Designing a nanobody against an Ahrensia DUF3168 protein

Our target is a DUF3168 domain-containing protein from Ahrensia, possibly just one domain of it.

Target sequence: MSAGALQKALFDLLSQDPALTGLLGDERVHDAVPKNRKFPFLVIGDLTANDWSTSDYLGQAFIVTLRVWSSAQGRKEIYDICQRVRTLMKSDIQLPNGSQSHLVMTWPVSERFEREIAARSMRATLRFRILLEPKN

Starting nanobody: EVQLVESGGGLVQPGGSLRLSCVGSGRIVSIYPMGWYRQAPGQEPEFLARILRSGRTRYADSVKGRFTISRDLAKSTVYLQMDYLKPEDTAVYYCNAILPERSKPAWGQGTQVTVSS

In silico complex, binder last:
């Protein structure tokens, strides 16, 4: 229902931001982990939808997972990328025209940094809760 | 504790104007999206307006052009300016705040607006 509109809005937000593109070195925002990993890169993960309605309010919440990979020696690169992502996720995100809902709020849920030994890289996993409500 | 208190309702003639206020406790108005709804007897609540954390506003088609949501952060207050009121605008008006860490919005007690000759 609203997941496609949200996915498109997130992709556009993250892929079109000049500061994030600069930190990634290119437009390296993907829907799935690419076969030819050129670091750093960001993947937009699954959207998990949950009903967020009561008898007096209609809403839908999503849990969105974003992942960032970095092969830099220190952690500065991945921290800088994640900081920019957090800033963008707090911005006033607009869904595409014609969407049945509008985005009300984005709230950070969790952040984890892990070493991927085999790939000699670090991965950040950021999760956000996003609330949508019907336009009418 | 989250508290929202509406005021400014009353009796008004068709074509008249009225401004509702919603005072929120603490920093609710500055950090959470705020909205206005109304409910007439026997009907489901109707969304009217939302003001986002950024200050951006959204309106239901039924009131666009007649109603304006605004806020004064220094007074921790959200307003609903209602112009060109019609008898069908008669309802109890509620403000709410969206707190994503909760399972439901916080609501005020409501204020009655009656549009009649």
């Amino acid at each position: 229902m609203s997941a496609g509109a949200l996915q498109k809005a997130l992709f556009d937000l993250l892929s079109q931001d000049p500061a994030l593109t600069g930190l990634l070195g290119d437009e390296r925002v993907h829907d799935a982990v690419p076969k030819n990993r050129k670091f750093p890169f960001l993947v937009i993960g699954d959207l998990t939808a949950n009903d967020w309605s009561t008898s007096d309010y209609l809403g839908q919440a999503f849990i969105v997972t974003l992942r960032v990979w970095s092969s830099a020696q220190g952690r500065k690169e991945i921290y800088d990328i994640c900081q920019r992502v957090r800033t963008l996720m707090k911005s006033d995100i607009q869904l595409p025209n014609g969407s049945q809902s509008h985005l009300v709020m984005t709230w950070p849920v969790s952040e984890r940094f892990e070493r991927e030994i085999a790939a000699r890289s670090m991965r950040a996993t950021l999760r956000f809760r996003i609330l949508l409500e019907p336009k009418n | 504790e989250v508290q929202l208190v509406e005021s400014g309702g009353g009796l008004v003639q068709p074509g008249g104007s009225l401004r509702l206020s919603c005072v929120g406790s603490g920093r609710i108005v500055s950090i959470y999206p705020m909205g206005w709804y109304r409910q007439a007897p026997g009907q489901e609540p109707e969304f009217l307006a939302r003001i986002l954390r950024s200050g951006r506003t959204r309106y239901a088609d039924s009131v666009k052009g007649r109603f304006t949501i605004s806020r004064d952060l220094a007074k921790s207050t959200v307003y609903l300016q209602m112009d060109y009121l019609k008898p069908e605008d008669t309802a109890v008006y509620y403000c709410n705040a969206i707190l994503p860490e909760r399972s439901k919005p916080a609501w005020g007690q409501g204020t009655q607006v009656t549009v009649s000759s």

The site combines exposed strand residues, including target V104, M105 and E133, with loops carrying W52, Y57 and D92. Numbering runs sequentially along each chain, without an antibody scheme. Every structure and effect we discuss comes from computational prediction rather than measurement. Each variant is compared with the best design so far, the parent.

Variant 1. We begin with R to A at position 53 and R to K at 56, both in CDR2. Binder R53 grazes target M105 and T106, while R56 forms a salt bridge with D92 and a hydrogen bond to Q94. The predicted interaction is about as strong as before, and the parent stays. A53 makes no lasting contact. K56 loses Q94 but keeps the bridge, which binder R58 joins, so retaining positive charge may suffice.

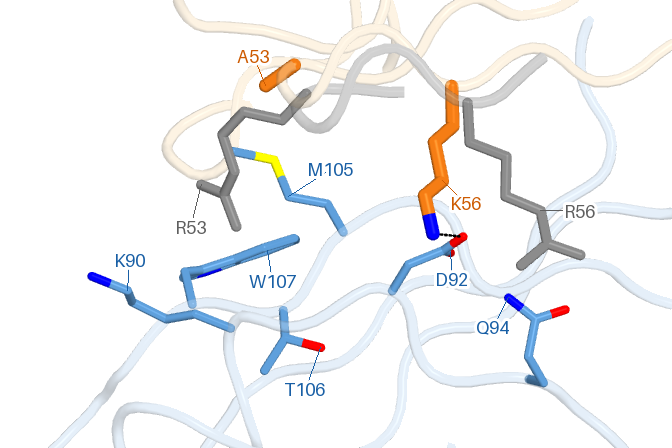
R56K and R53A near target D92, Q94 and M105, with old side chains gray, new ones orange and target residues blue. Dashes in these pictures mark polar contacts in a single prediction; only those that persist from model to model count as bonds in the text.

Variant 2. Next come L to I at position 52 and R to Y at 56. Binder L52 rests on target V104, and R56 pairs with D92. The modelled binder holds the target less firmly, and the parent stays. No reliable pose emerges, so the lost charge and altered branching are only suspects.

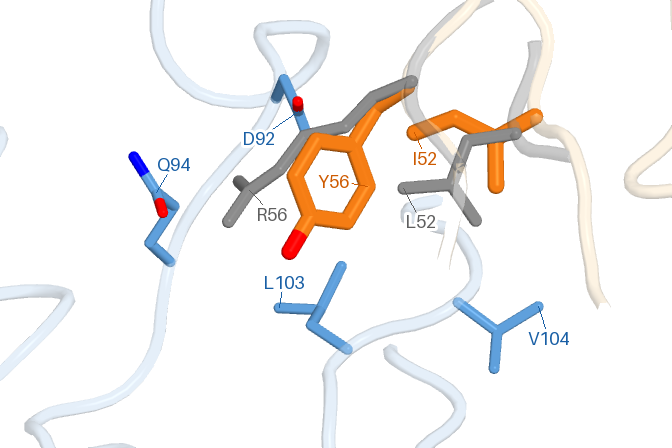
R56Y and L52I laid onto the parent's pose, near target D92, Q94 and V104.

Variant 3. Here we have R to I at position 56, the partner of target D92, and R to G at 102, a CDR3 residue brushing target W52. The pair is predicted to impair binding and is dropped. The pose is uncertain, though isoleucine cannot form a salt bridge, and glycine may loosen the loop.

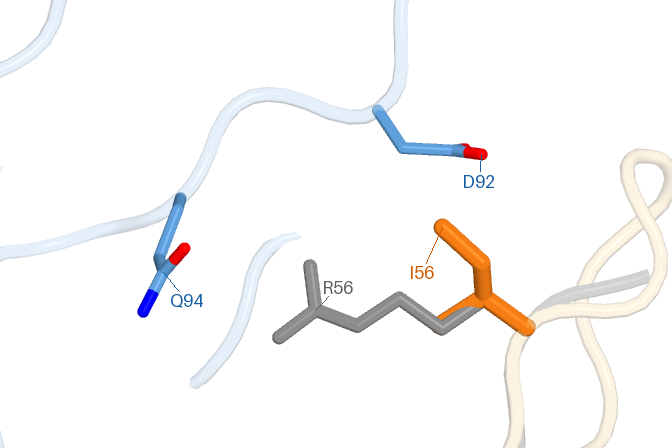
R56I beside target D92 and Q94.

Variant 4. Take L to M at position 52, against target V104, and K to L at 104, which skims target W52 and T54. Relative to the parent, the predicted interaction is far weaker, so neither replacement stays. Without a trustworthy pose, contacts cannot explain the loss.

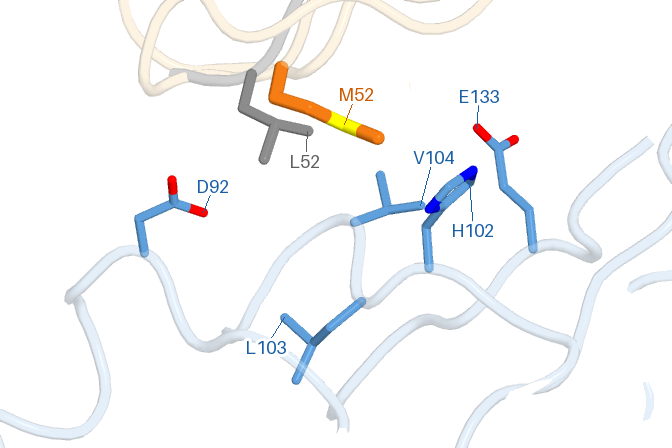
L52M near target H102, L103 and V104.

Variant 5. Now consider S to L at position 54 and R to E at 102. The old residues only graze target D92 and W52, respectively. The binder is predicted to hold more firmly, and this becomes the parent. L54 settles against target S91, binder R53 hydrogen-bonds to the backbone of target K90, and E102 remains peripheral. Leucine's extra surface plausibly helps, though the charge reversal may also contribute.

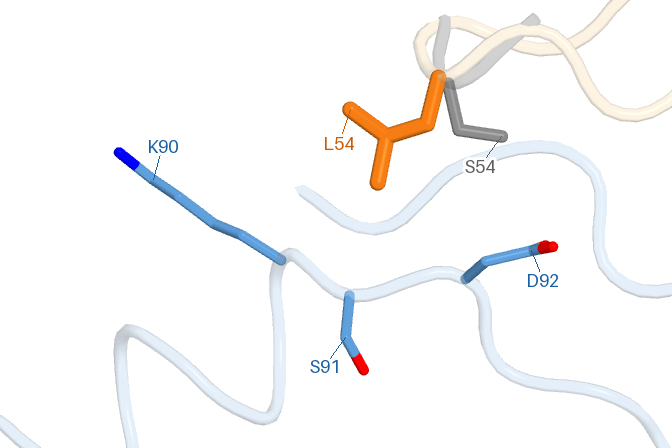
S54L beside target K90, S91 and D92.

Variant 6. This combines L to M at position 52, on target V104, with I to W at 98, which touches target W52, Y57, V104 and L131. Together they are expected to impair binding, and the parent stays. M52 keeps V104, but W98 trades Y57 and V104 for M105 and R129, and binder P105 leaves target W52. Tryptophan may be too bulky for this hydrophobic patch.

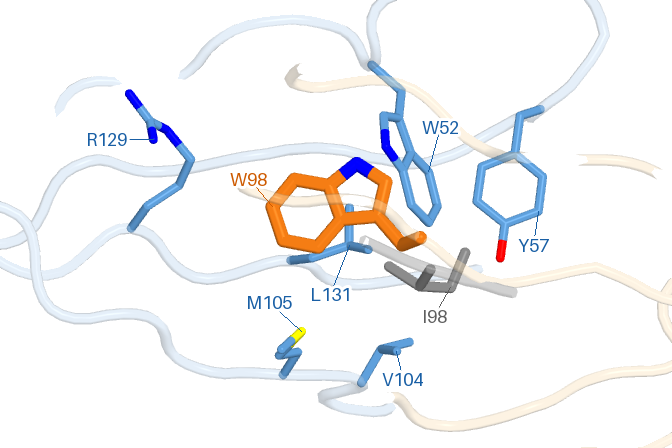
I98W among target W52, Y57, V104, M105, R129 and L131.

Variant 7. The replacements are P to H at position 33, in CDR1, and R to S at 56. Binder P33 lies on target V104 and M105, while R56 engages D92 and Q94. The predicted interaction becomes far weaker, and both are discarded. The pose shifts, leaving H33 grazing target H102 and K135 and S56 without a steady partner. Losing a hydrophobic contact and a salt bridge together may unseat the binder.

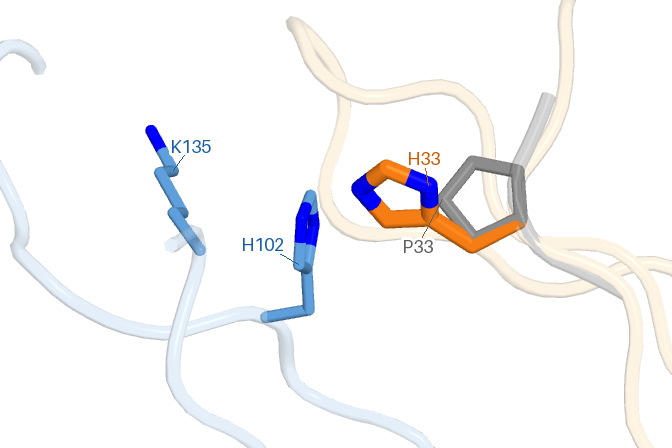
P33H near target H102 and K135, with the old binder laid onto the new pose.

Variant 8. We turn to R to Y at position 58 and S to R at 103. Binder R58 leans on target H102, and S103 brushes target W52. The modelled binder holds far more firmly, giving us a new parent. Y58 keeps H102 and adds packing and a hydrogen bond with target E133, while R103 stays marginal. A ring tipped with a hydroxyl seems well suited here, even though hydrogen bonds to target Q94 and N136 disappear. Still, tyrosine is not tested alone.

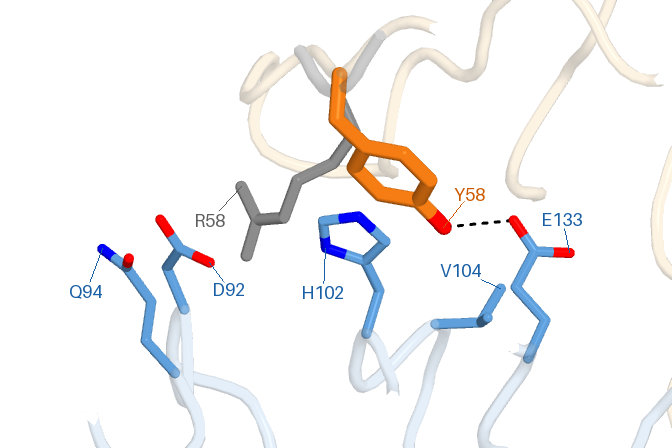
R58Y near target H102, V104 and E133.

Variant 9. Next are Y to F at position 32, against target M105, and R to Q at 53, which bonds to the backbone of target K90. They are predicted to improve binding, and both carry forward. Each new residue merely skims M105, while binder Y37 gains target Y57 and binder I98 gains L131. The benefit may be indirect, since the local contacts do not explain it.

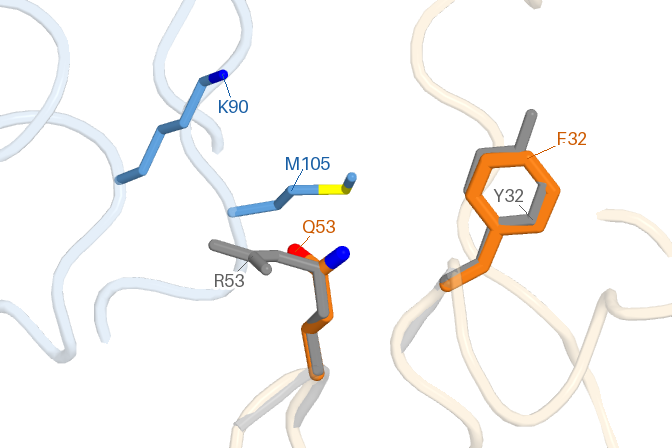
Y32F and R53Q near target K90 and M105.

Variant 10. Consider R to F at position 56 and P to F at 100. Binder R56 bridges to target D92, while P100 lies on target M105 and W107, with a backbone hydrogen bond to the latter. The computed interaction is far weaker, so the parent stays. F56 makes a backbone hydrogen bond to D92, and F100 touches target W52, W107 and R129. These contacts apparently cannot replace the salt bridge and proline's fit.

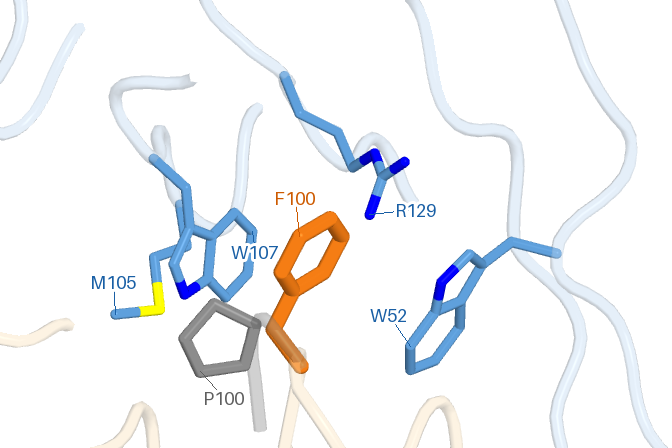
P100F among target W52, M105, W107 and R129.

Variant 11. Here we pair L to Y at position 54, on target S91 and D92, with P to S at 105, on target W52 and Y57. The binder is predicted to hold far less firmly, and neither is kept. Y54 preserves leucine's partners, but S105 only brushes target D56 and Y57. Losing proline's ring against the aromatics is the likelier cause.

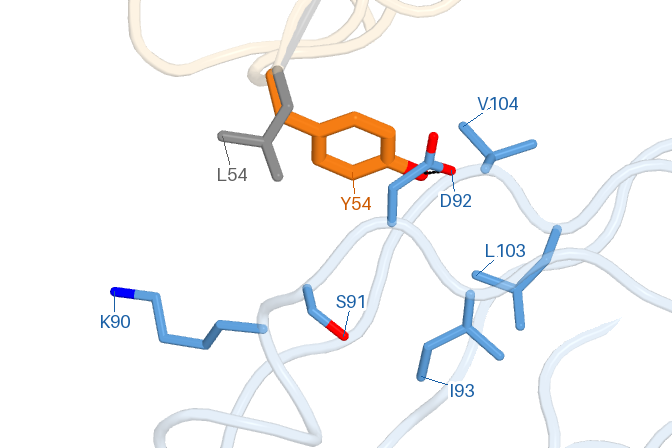
L54Y near target K90, S91 and D92.

Variant 12. Now come R to Y at position 50 and Y to L at 58. Binder R50 forms a salt bridge with target E133, while Y58 hydrogen-bonds to it and touches H102. This is expected to impair binding, and the parent stays. Y50 contacts target V104 and E133, and L58 contacts H102 and V104. Binder Y37 now hydrogen-bonds to E133, but probably cannot make up for both lost polar interactions.

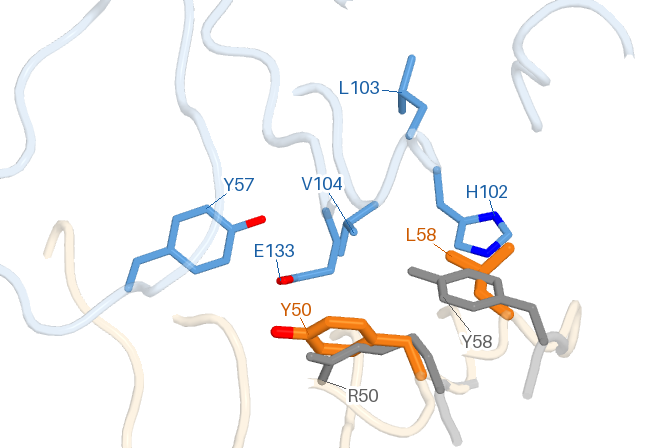
Y58L and R50Y near target H102, V104 and E133.

Variant 13. Take R to V at position 56, the bridge to target D92, and P to I at 105, against target W52 and Y57. The predicted interaction is far weaker, and we keep the parent. V56 touches D92 without pairing with its charge, while I105 retains both aromatics. The missing bridge may be responsible, or the loop may need proline's rigidity.

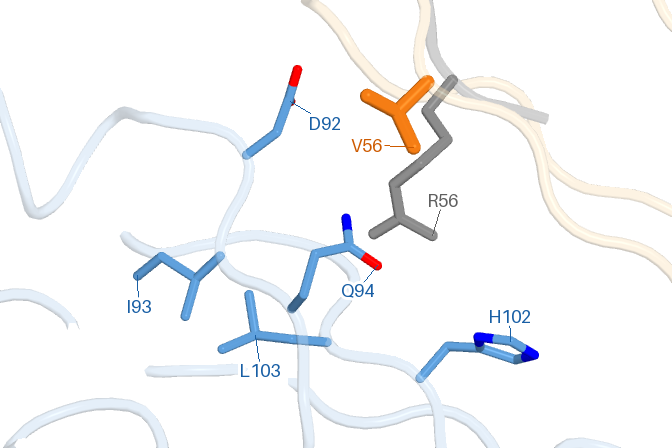
R56V near target D92 and Q94.

Variant 14. This joins L to I at position 52, on target V104, with P to K at 105, on target W52 and Y57. The modelled binder holds far less firmly, so both are dropped. I52 keeps V104, but K105 loses target W52, and binder I98 loses Y57. Flexible, charged lysine seems a poor substitute for proline here.

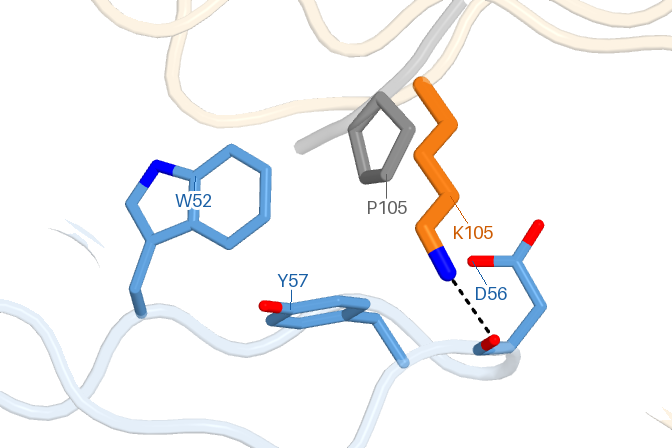
P105K near target W52, D56 and Y57.

Variant 15. These replacements are P to R at position 100, on target M105 and W107, and R to L at 103, which grazes target W52. They are predicted to impair binding, and the parent stays. R100 keeps its neighbours but loses the backbone hydrogen bond. L103 gains target W52, W107 and R129, while binder P105 leaves W52. A rearranged CDR3 may cost more than it gains.

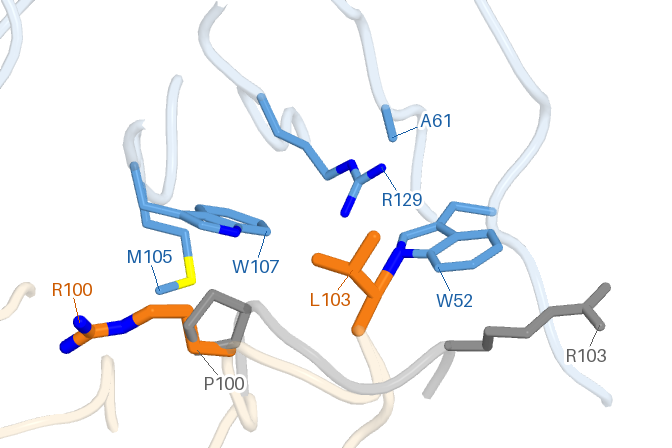
R103L and P100R near target W52, M105, W107 and R129.

The best design is therefore variant 9, which also carries the replacements from variants 5 and 8. It has a confidently modelled interface and is predicted to bind far better than the start.

Final sequence: EVQLVESGGGLVQPGGSLRLSCVGSGRIVSIFPMGWYRQAPGQEPEFLARILQLGRTYYADSVKGRFTISRDLAKSTVYLQMDYLKPEDTAVYYCNAILPEERKPAWGQGTQVTVSS

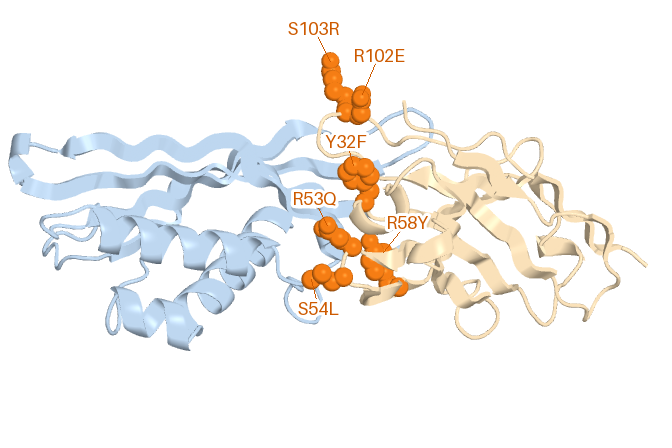
The final complex, with the target pale blue, the binder pale orange and side chains that differ from the start as orange spheres.

So what does this target want? Because replacements come in pairs, individual preferences remain inferences. The predictions favor positive charge at binder positions 56 and 50, facing target D92 and E133, and tyrosine at 58, spanning H102 and E133. They favor compact hydrophobic side chains at the center: binder P33, L52 and I98 around target V104, with L54 reaching the S91 loop. In CDR3, they favor proline at 100 against target M105 and W107, and proline at 105 against target W52 and Y57.

They argue against removing the charge at binder position 56, replacing these prolines, exchanging L52 even for similar residues, or crowding position 98. Extra contacts alone do not ensure better predicted binding when they displace a salt bridge or a close fit.